# Reading a nanobody interface on a Streptomyces NUDIX hydrolase

The surface this nanobody covers on its target, a NUDIX hydrolase from Streptomyces, spans a helix, several strands and neighbouring loops, mixing aromatic and acidic side chains. Every structure and binding outcome here is a computational prediction, not an assay result.

Target sequence: MDDDARRAWSRTVAYFRCLDEHATHRHHFRHTDEDGNHWYFEAVPDRDELVVIKQPEVTGSGRLLRYSWQHLEDAHGFLTDQPIDPAEDPVETVTAEEFGRVWAG

Starting nanobody: EVQLVESGGGVVQPGRSLRLSCAASGFTLRKFRMHWVRQAPGKGLEWIGNISLLGYTNYNPSLKSLVTISRDDSTNTLYLQMNSLRAEDTAIYYCARPPELGTRRGIEYFAYWGKGTLVTVSS

The predicted pose of the binder on its target:
């Protein structure tokens, strides 16, 4: 990994980590796609956006994929950098308890 | 209407550099992880790399030393800088966008594609 790429990756980790560590309000959402994958999102405010900081997905086959600042990406997917817009995006609000059960596995 | 229009292709001599552009309309470019993909004659699609909201880039390891992805948010334009071009870099180059909320890897999951711009590396 060259120095520029390592710095960019480190800045990305630091950004999401800072949001996670300083959040006072957390919002939780779910989206089920046409293939039966269940996407979940924990999002926090940053300025006028809701930024996703934790993203578990339960695939149609039952596999759990988890993304956060601790695990930004792998061969299967990545933590979204698209903010959640609850008015426009195909998501529904879920409880922190439901999200926590999915996150824990 | 979501549209992606690539430009900047053409005939270029080996060893030269070239910058491709992808003009986006119908959506805000920086809100999505944008990708570049190429297809050489008679070959399959080859992923080049992507760029995230925060400017984090990820590249195909085989191309990492040859390419740089950037964007200009004020003009809603994505760029691919290619250096030290070789004959094997001859290809149609596409920019691509994932679906809303899409975070799966693989070019088969990209929802919107440009029509491509041809780069021919030839003496």
């Amino acid at each position: 990994m060259d120095d520029d790429a390592r710095r960019a990756w480190s800045r990305t980790v630091a950004y999401f980590r800072c949001l996670d560590e300083h959040a006072t309000h957390r919002h939780h959402f779910r989206h089920t796609d046409e293939d039966g994958n269940h996407w979940y999102f924990e999002a926090v405010p940053d300025r006028d956006e809701l930024v996703v900081i934790k993203q578990p997905e339960v695939t149609g086959s039952g596999r759990l994929l988890r993304y956060s600042w601790q695990h930004l990406e792998d061969a299967h997917g990545f933590l979204t950098d698209q903010p959640i817009d609850p008015a426009e995006d195909p998501v529904e609000t879920v409880t922190a308890e439901e999200f926590g059960r999915v996150w824990a596995g | 209407e979501v549209q992606l229009v690539e430009s900047g292709g053409g005939v270029v001599q080996p060893g030269r550099s070239l910058r491709l552009s992808c003009a986006a309309s119908g959506f805000t470019l920086r809100k999505f992880r944008m990708h570049w993909v190429r297809q050489a004659p008679g070959k399959g699609l080859e992923w080049i790399g992507n760029i995230s909201l925060l400017g984090y880039t990820n590249y195909n390891p085989s191309l990492k030393s040859l390419v740089t992805i950037s964007r200009d948010d004020s003009t809603n334009t994505l760029y691919l800088q290619m250096n030290s071009l070789r004959a094997e870099d001859t290809a149609i180059y596409y920019c691509a966008r994932p679906p809303e909320l899409g975070t799966r890897r693989g070019i088969e999951y990209f929802a919107y594609w440009g029509k491509g711009t041809l780069v021919t590396v030839s003496s």

Numbering is sequential along each chain, with no antibody scheme. Edits are always in the binder, within its binding loops CDR1, CDR2 and CDR3. Each variant is compared with the baseline, the best design so far.

## L101Y/R105P

Problem: Is L101Y/R105P, in CDR3, positive, negative or null for affinity?

Solution: Negative, by prediction. Binder L101 packs against target H31, D89 and P90, while binder R105 forms a salt bridge with target E73 and a backbone hydrogen bond with target H76. Proline lacks both the charge and a backbone NH, but the variant has no reliable pose, so neither edit can be singled out.

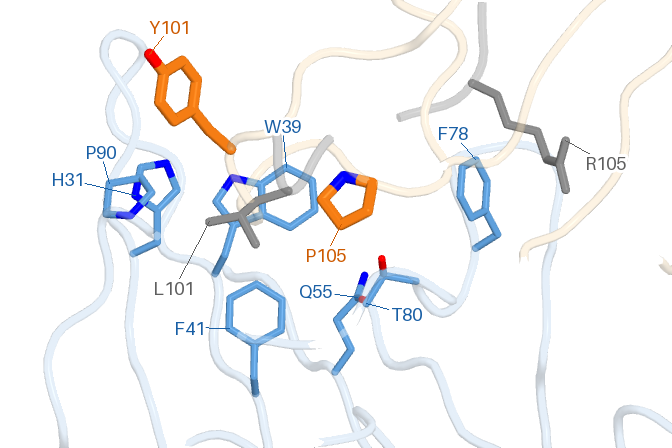
L101Y/R105P laid onto the baseline pose near target H31, W39, F78 and P90, with old side chains gray, new ones orange and target residues blue. Each close-up shows one of several predicted models, with close polar atoms joined by dashes; only those that persist from model to model count as bonds in the text.

## L53F/L101Y

Problem: Up, down or flat: where does L53F/L101Y send binding?

Solution: Down, in the model. In CDR2, L53 contacts target D81 through packing and a backbone hydrogen bond. Both edits replace leucine with a larger ring, so crowding is plausible, though the variant cannot be placed with confidence.

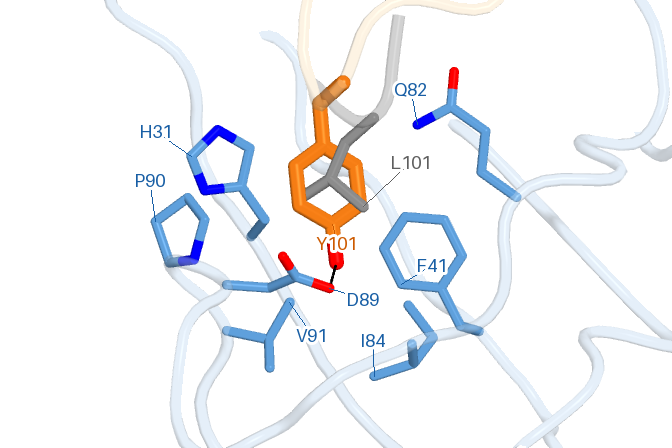
L101Y among target H31, F41, Q82 and P90.

## Y56F/L101T

Problem: Does Y56F/L101T make the nanobody bind better?

Solution: No, predicted binding is worse. In CDR2, Y56 rests against target A8 and W9 and hydrogen-bonds to target E73. Phenylalanine lacks its hydroxyl, while threonine at 101 offers less nonpolar surface than leucine. Either loss could matter, and the new pose is uncertain.

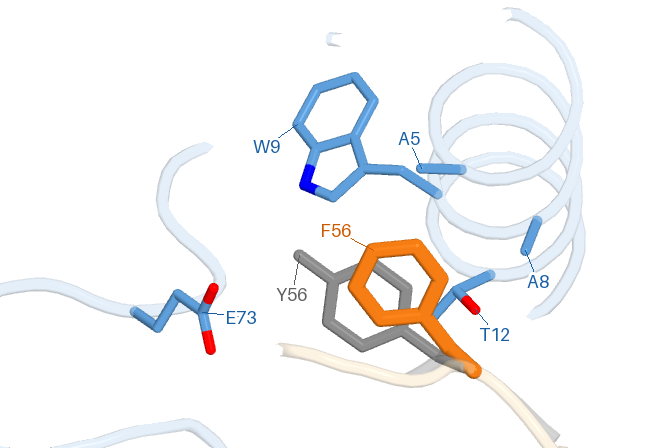
Y56F laid onto the baseline pose beside target A8, W9 and E73.

## K31H/S52A

Problem: Is K31H/S52A worse at binding than the baseline?

Solution: No, it is predicted to be better, and both edits carry forward. In CDR1, K31 only grazes target Q82. Histidine hydrogen-bonds to target E49, pairs backbones with target Q82 and packs against target P83. Position 52, in CDR2, just brushes target D81 before and after. The contacts suggest a role for histidine, but this pair cannot separate the edits.

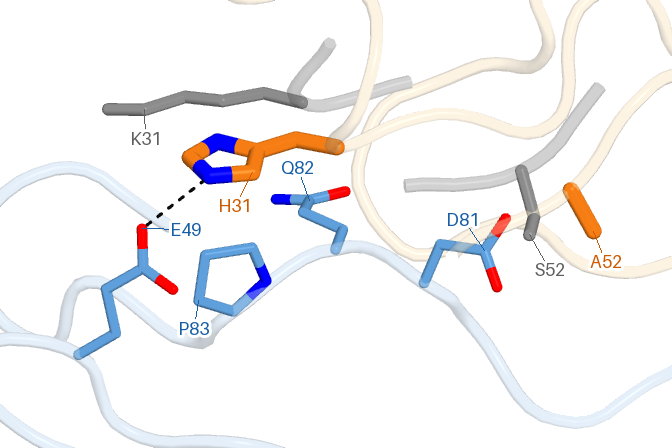
K31H/S52A with target E49, D81, Q82 and P83.

## L54Q

Problem: Would L54Q cost the nanobody some grip?

Solution: Yes, its modelled grip loosens. In CDR2, L54 lies against target R11 and Y15, with a backbone hydrogen bond to that arginine. Glutamine gives these up for contact with target T12. A polar amide probably suits this helical face less well than a hydrophobic chain.

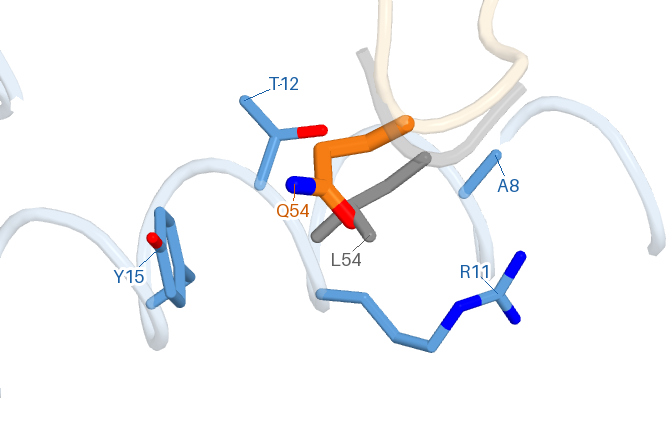
L54Q beside target R11, T12 and Y15.

## R33Y/R105F

Problem: Is R33Y/R105F likely to gain or lose affinity?

Solution: It is predicted to lose a great deal. Binder R33, in CDR1, and R105, in CDR3, both form salt bridges with target E73 and lean on target F78. Aromatic replacements cannot supply positive charge, a plausible cost beside an acid, although no dependable pose confirms it.

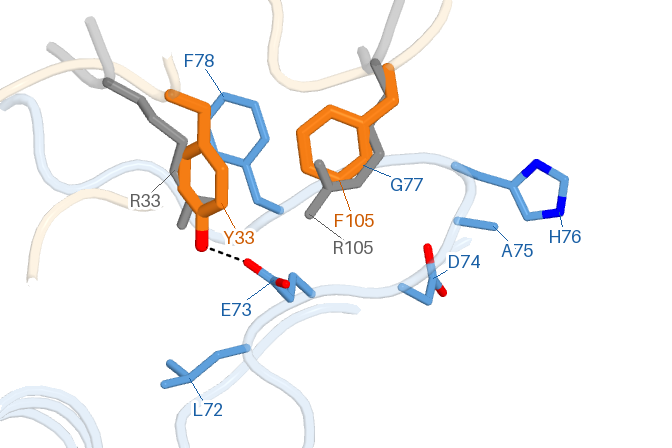
R33Y/R105F near target E73, D74 and F78.

## P98N/G102D

Problem: Rate P98N/G102D as positive, negative or null for affinity.

Solution: Strongly positive in the prediction, and both CDR3 edits join the baseline. Binder P98 has no steady target contact, and asparagine only skims target F78. Aspartate at 102 packs against target W39, which glycine hardly reaches, and binder T103 gains a hydrogen bond to that tryptophan.

Yet the aspartate sits near the like charge of target D33, and binder R104 loses its bonds to target N37 and E57. The loop may settle better overall, but the contacts do not fully explain so large a gain or assign it to either edit.

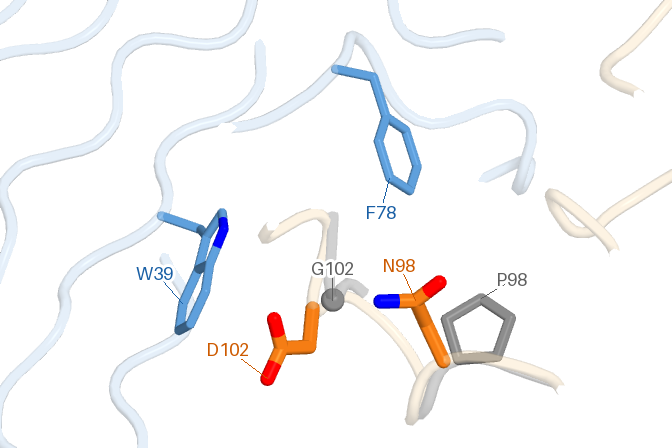
P98N/G102D with target W39 and F78.

## F32T/D102Y

Problem: Does F32T/D102Y move binding up, move it down or leave it flat?

Solution: Computed binding goes down. In CDR1, threonine loses most of phenylalanine's contact with target Q82, and the neighbouring links from binder R30 to target E49 and binder H31 to target Q82 disappear. Tyrosine at 102 packs against target D33 and W39 without charge repulsion, so removing that repulsion does not rescue this pair.

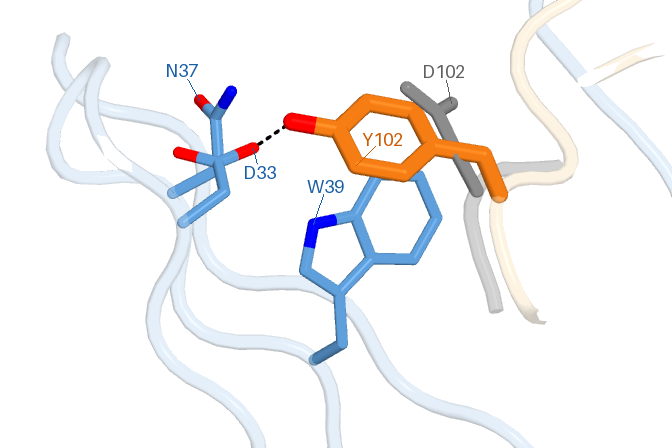
D102Y beside target D33, N37 and W39.

## R33G

Problem: Does R33G improve binding?

Solution: No, it is expected to bind worse. Binder R33 forms salt bridges with target E73 and D81 and rests on target F78. Glycine keeps only a faint touch on that ring, and binder L53 shifts away from target Y15, F16 and D81. The side chain probably supplies both charge pairing and support for CDR2.

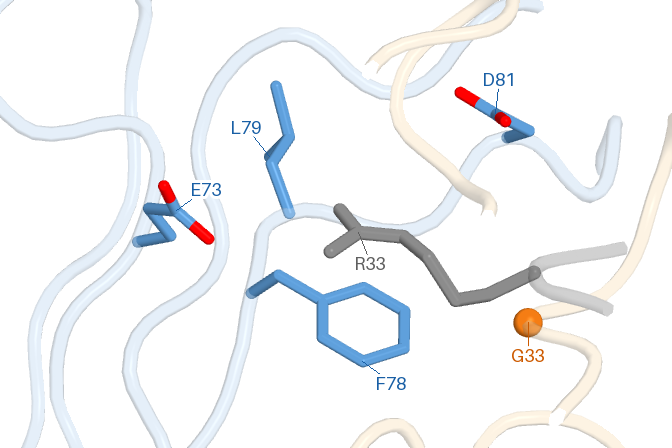
R33G among target E73, F78, L79 and D81.

## F32R/Y56I

Problem: Is F32R/Y56I a poorer binder than the baseline?

Solution: Yes, poorer by prediction. Arginine at 32 still packs against target Q82, although binder H31 loses its backbone bond there. Binder Y56 contacts target A8, W9, T12, L72 and E73, whereas isoleucine retains only target A8. Losing the ring and hydroxyl is a likely cost, though not an isolated one.

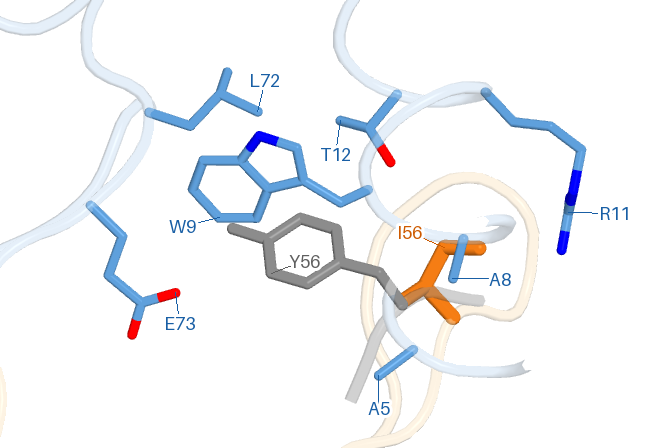
Y56I with target A8, W9, T12, L72 and E73.

## R30Q/L54M

Problem: If R30Q/L54M were made, would it lose grip?

Solution: No, its predicted grip stays about the same, and the baseline stands. Glutamine at 30, in CDR1, gives up the salt bridge to target E49. Methionine at 54 keeps the backbone bond to target R11 and the packing against target Y15. Both edits may be tolerated, or their effects may cancel.

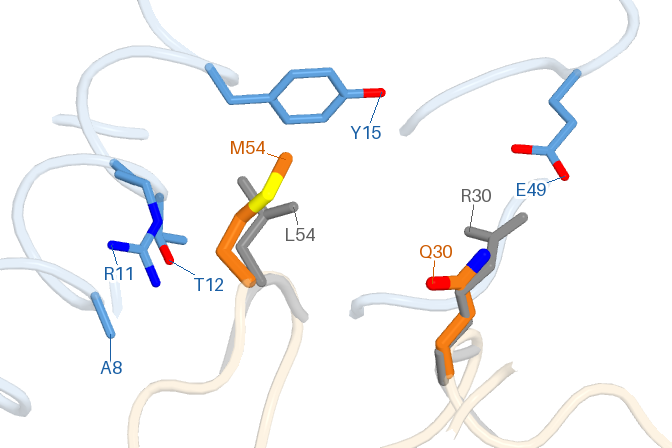
R30Q/L54M near target R11, T12, Y15 and E49.

## R33K

Problem: Assess whether R33K gains or loses affinity.

Solution: It is predicted to gain, and becomes the baseline. Lysine drops arginine's salt bridge with target E73, keeps the contacts with target D81 and F78, and adds a hydrogen bond to the backbone of target L79. Its compact charged tip may fit here better than arginine's broad one, while preserving the charge that glycine and tyrosine lack.

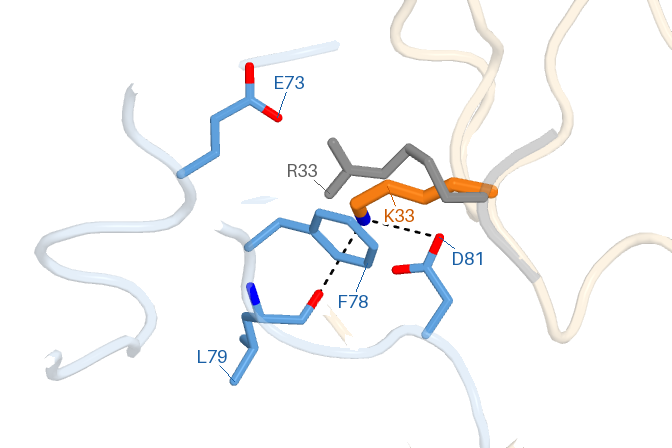
R33K among target E73, F78, L79 and D81.

## G55S/N58L

Problem: Is G55S/N58L positive, negative or null for affinity?

Solution: Null, in the model, so neither CDR2 edit is kept. Serine at 55, like glycine, scarcely meets target A8. Leucine at 58 loses asparagine's hydrogen bond to target E73, while binder L53 picks up target F16. That bond is perhaps dispensable, or offset by the new packing.

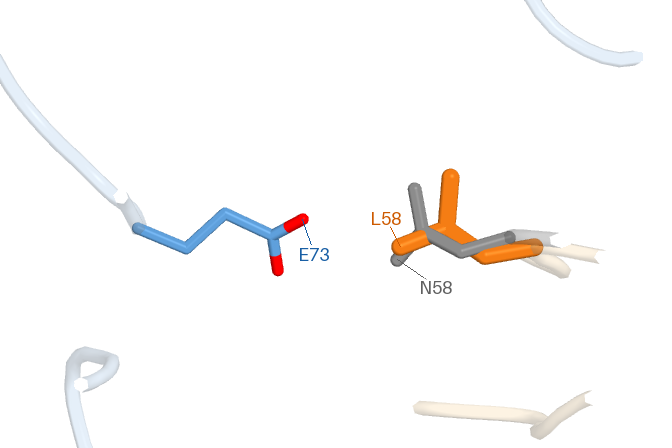
N58L beside target E73.

## R30K/D102V

Problem: Up, down or flat: how does R30K/D102V affect binding?

Solution: Sharply down, by prediction. Lysine retains the charge with which binder R30 pairs with target E49. Valine puts a branched, nonpolar group where binder D102 meets target W39. Since a variant with glutamine at 30 holds steady, suspicion falls on valine, but there is no trustworthy pose to check.

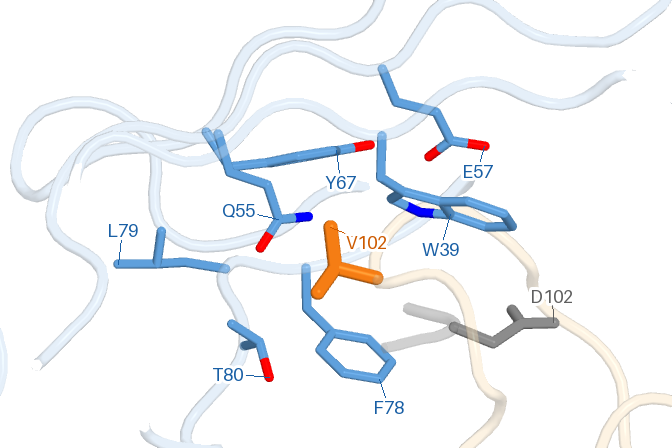
D102V laid onto the baseline pose near target W39, Q55 and F78.

## R104W

Problem: Does R104W help the nanobody bind?

Solution: No, modelled binding is far worse. In CDR3, R104 forms a salt bridge with target D33 and lies against target W39. Tryptophan keeps the latter contact, touches target N37 and hydrogen-bonds to target E57, but the salt bridge goes. These new contacts apparently cannot replace a positive charge among acids.

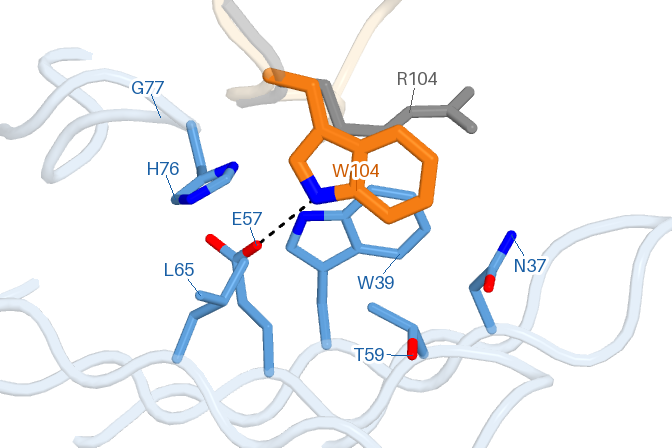
R104W with target N37, W39 and E57.

## H31K

Problem: Does H31K bind less well than the baseline?

Solution: Yes, it is predicted to bind worse, so histidine stays. Lysine preserves the contacts with target Q82 and P83 and turns the hydrogen bond with target E49 into a salt bridge. This lone edit shows that the model prefers histidine here, though the contacts do not explain why.

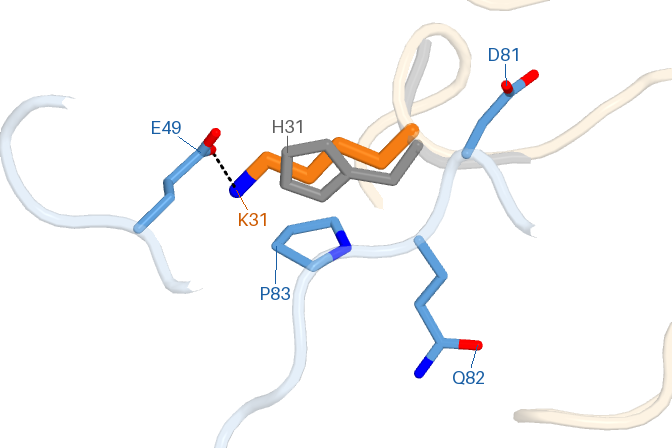
H31K beside target E49, Q82 and P83.

## K31H/R33K/S52A/P98N/G102D

The best design of the series carries these edits and is predicted to bind far better than the start, with a confidently modelled interface.

Final nanobody: EVQLVESGGGVVQPGRSLRLSCAASGFTLRHFKMHWVRQAPGKGLEWIGNIALLGYTNYNPSLKSLVTISRDDSTNTLYLQMNSLRAEDTAIYYCARNPELDTRRGIEYFAYWGKGTLVTVSS

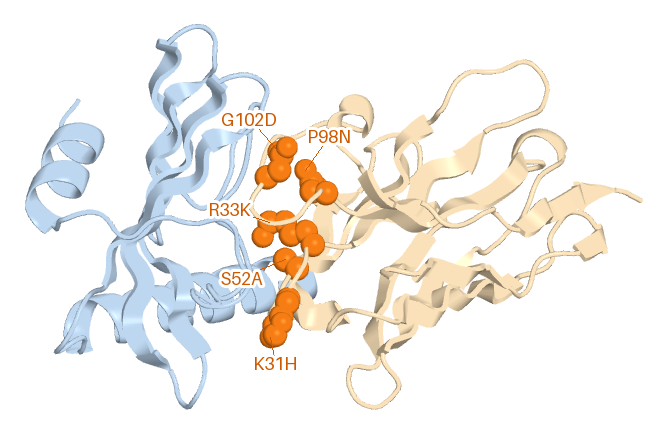
The whole final complex, with the target pale blue, the binder pale orange and side chains that differ from the start as orange spheres.

## What this target wants from a binder

In CDR1, the predictions favor histidine at 31 beside target E49 and P83, phenylalanine at 32 against target Q82, and lysine at 33 reaching target L79 and D81. In CDR2, they favor hydrophobic cover for the target helix: leucine at 53, leucine or perhaps methionine at 54, and tyrosine at 56.

In CDR3, they favor N98 and D102 together, leucine at 101 against target H31, F41 and P90, and arginines at 104 and 105, facing target D33 and the target's D74 to H76 stretch respectively. Binder T103, never edited, hydrogen-bonds to target W39, Q55 and F78.

Single edits argue against lysine at 31, glycine at 33, glutamine at 54 and especially tryptophan at 104. Paired edits caution, less directly, against replacing binder F32, L53, Y56, L101, D102 or R105, while positions 30, 55 and 58 appear more forgiving.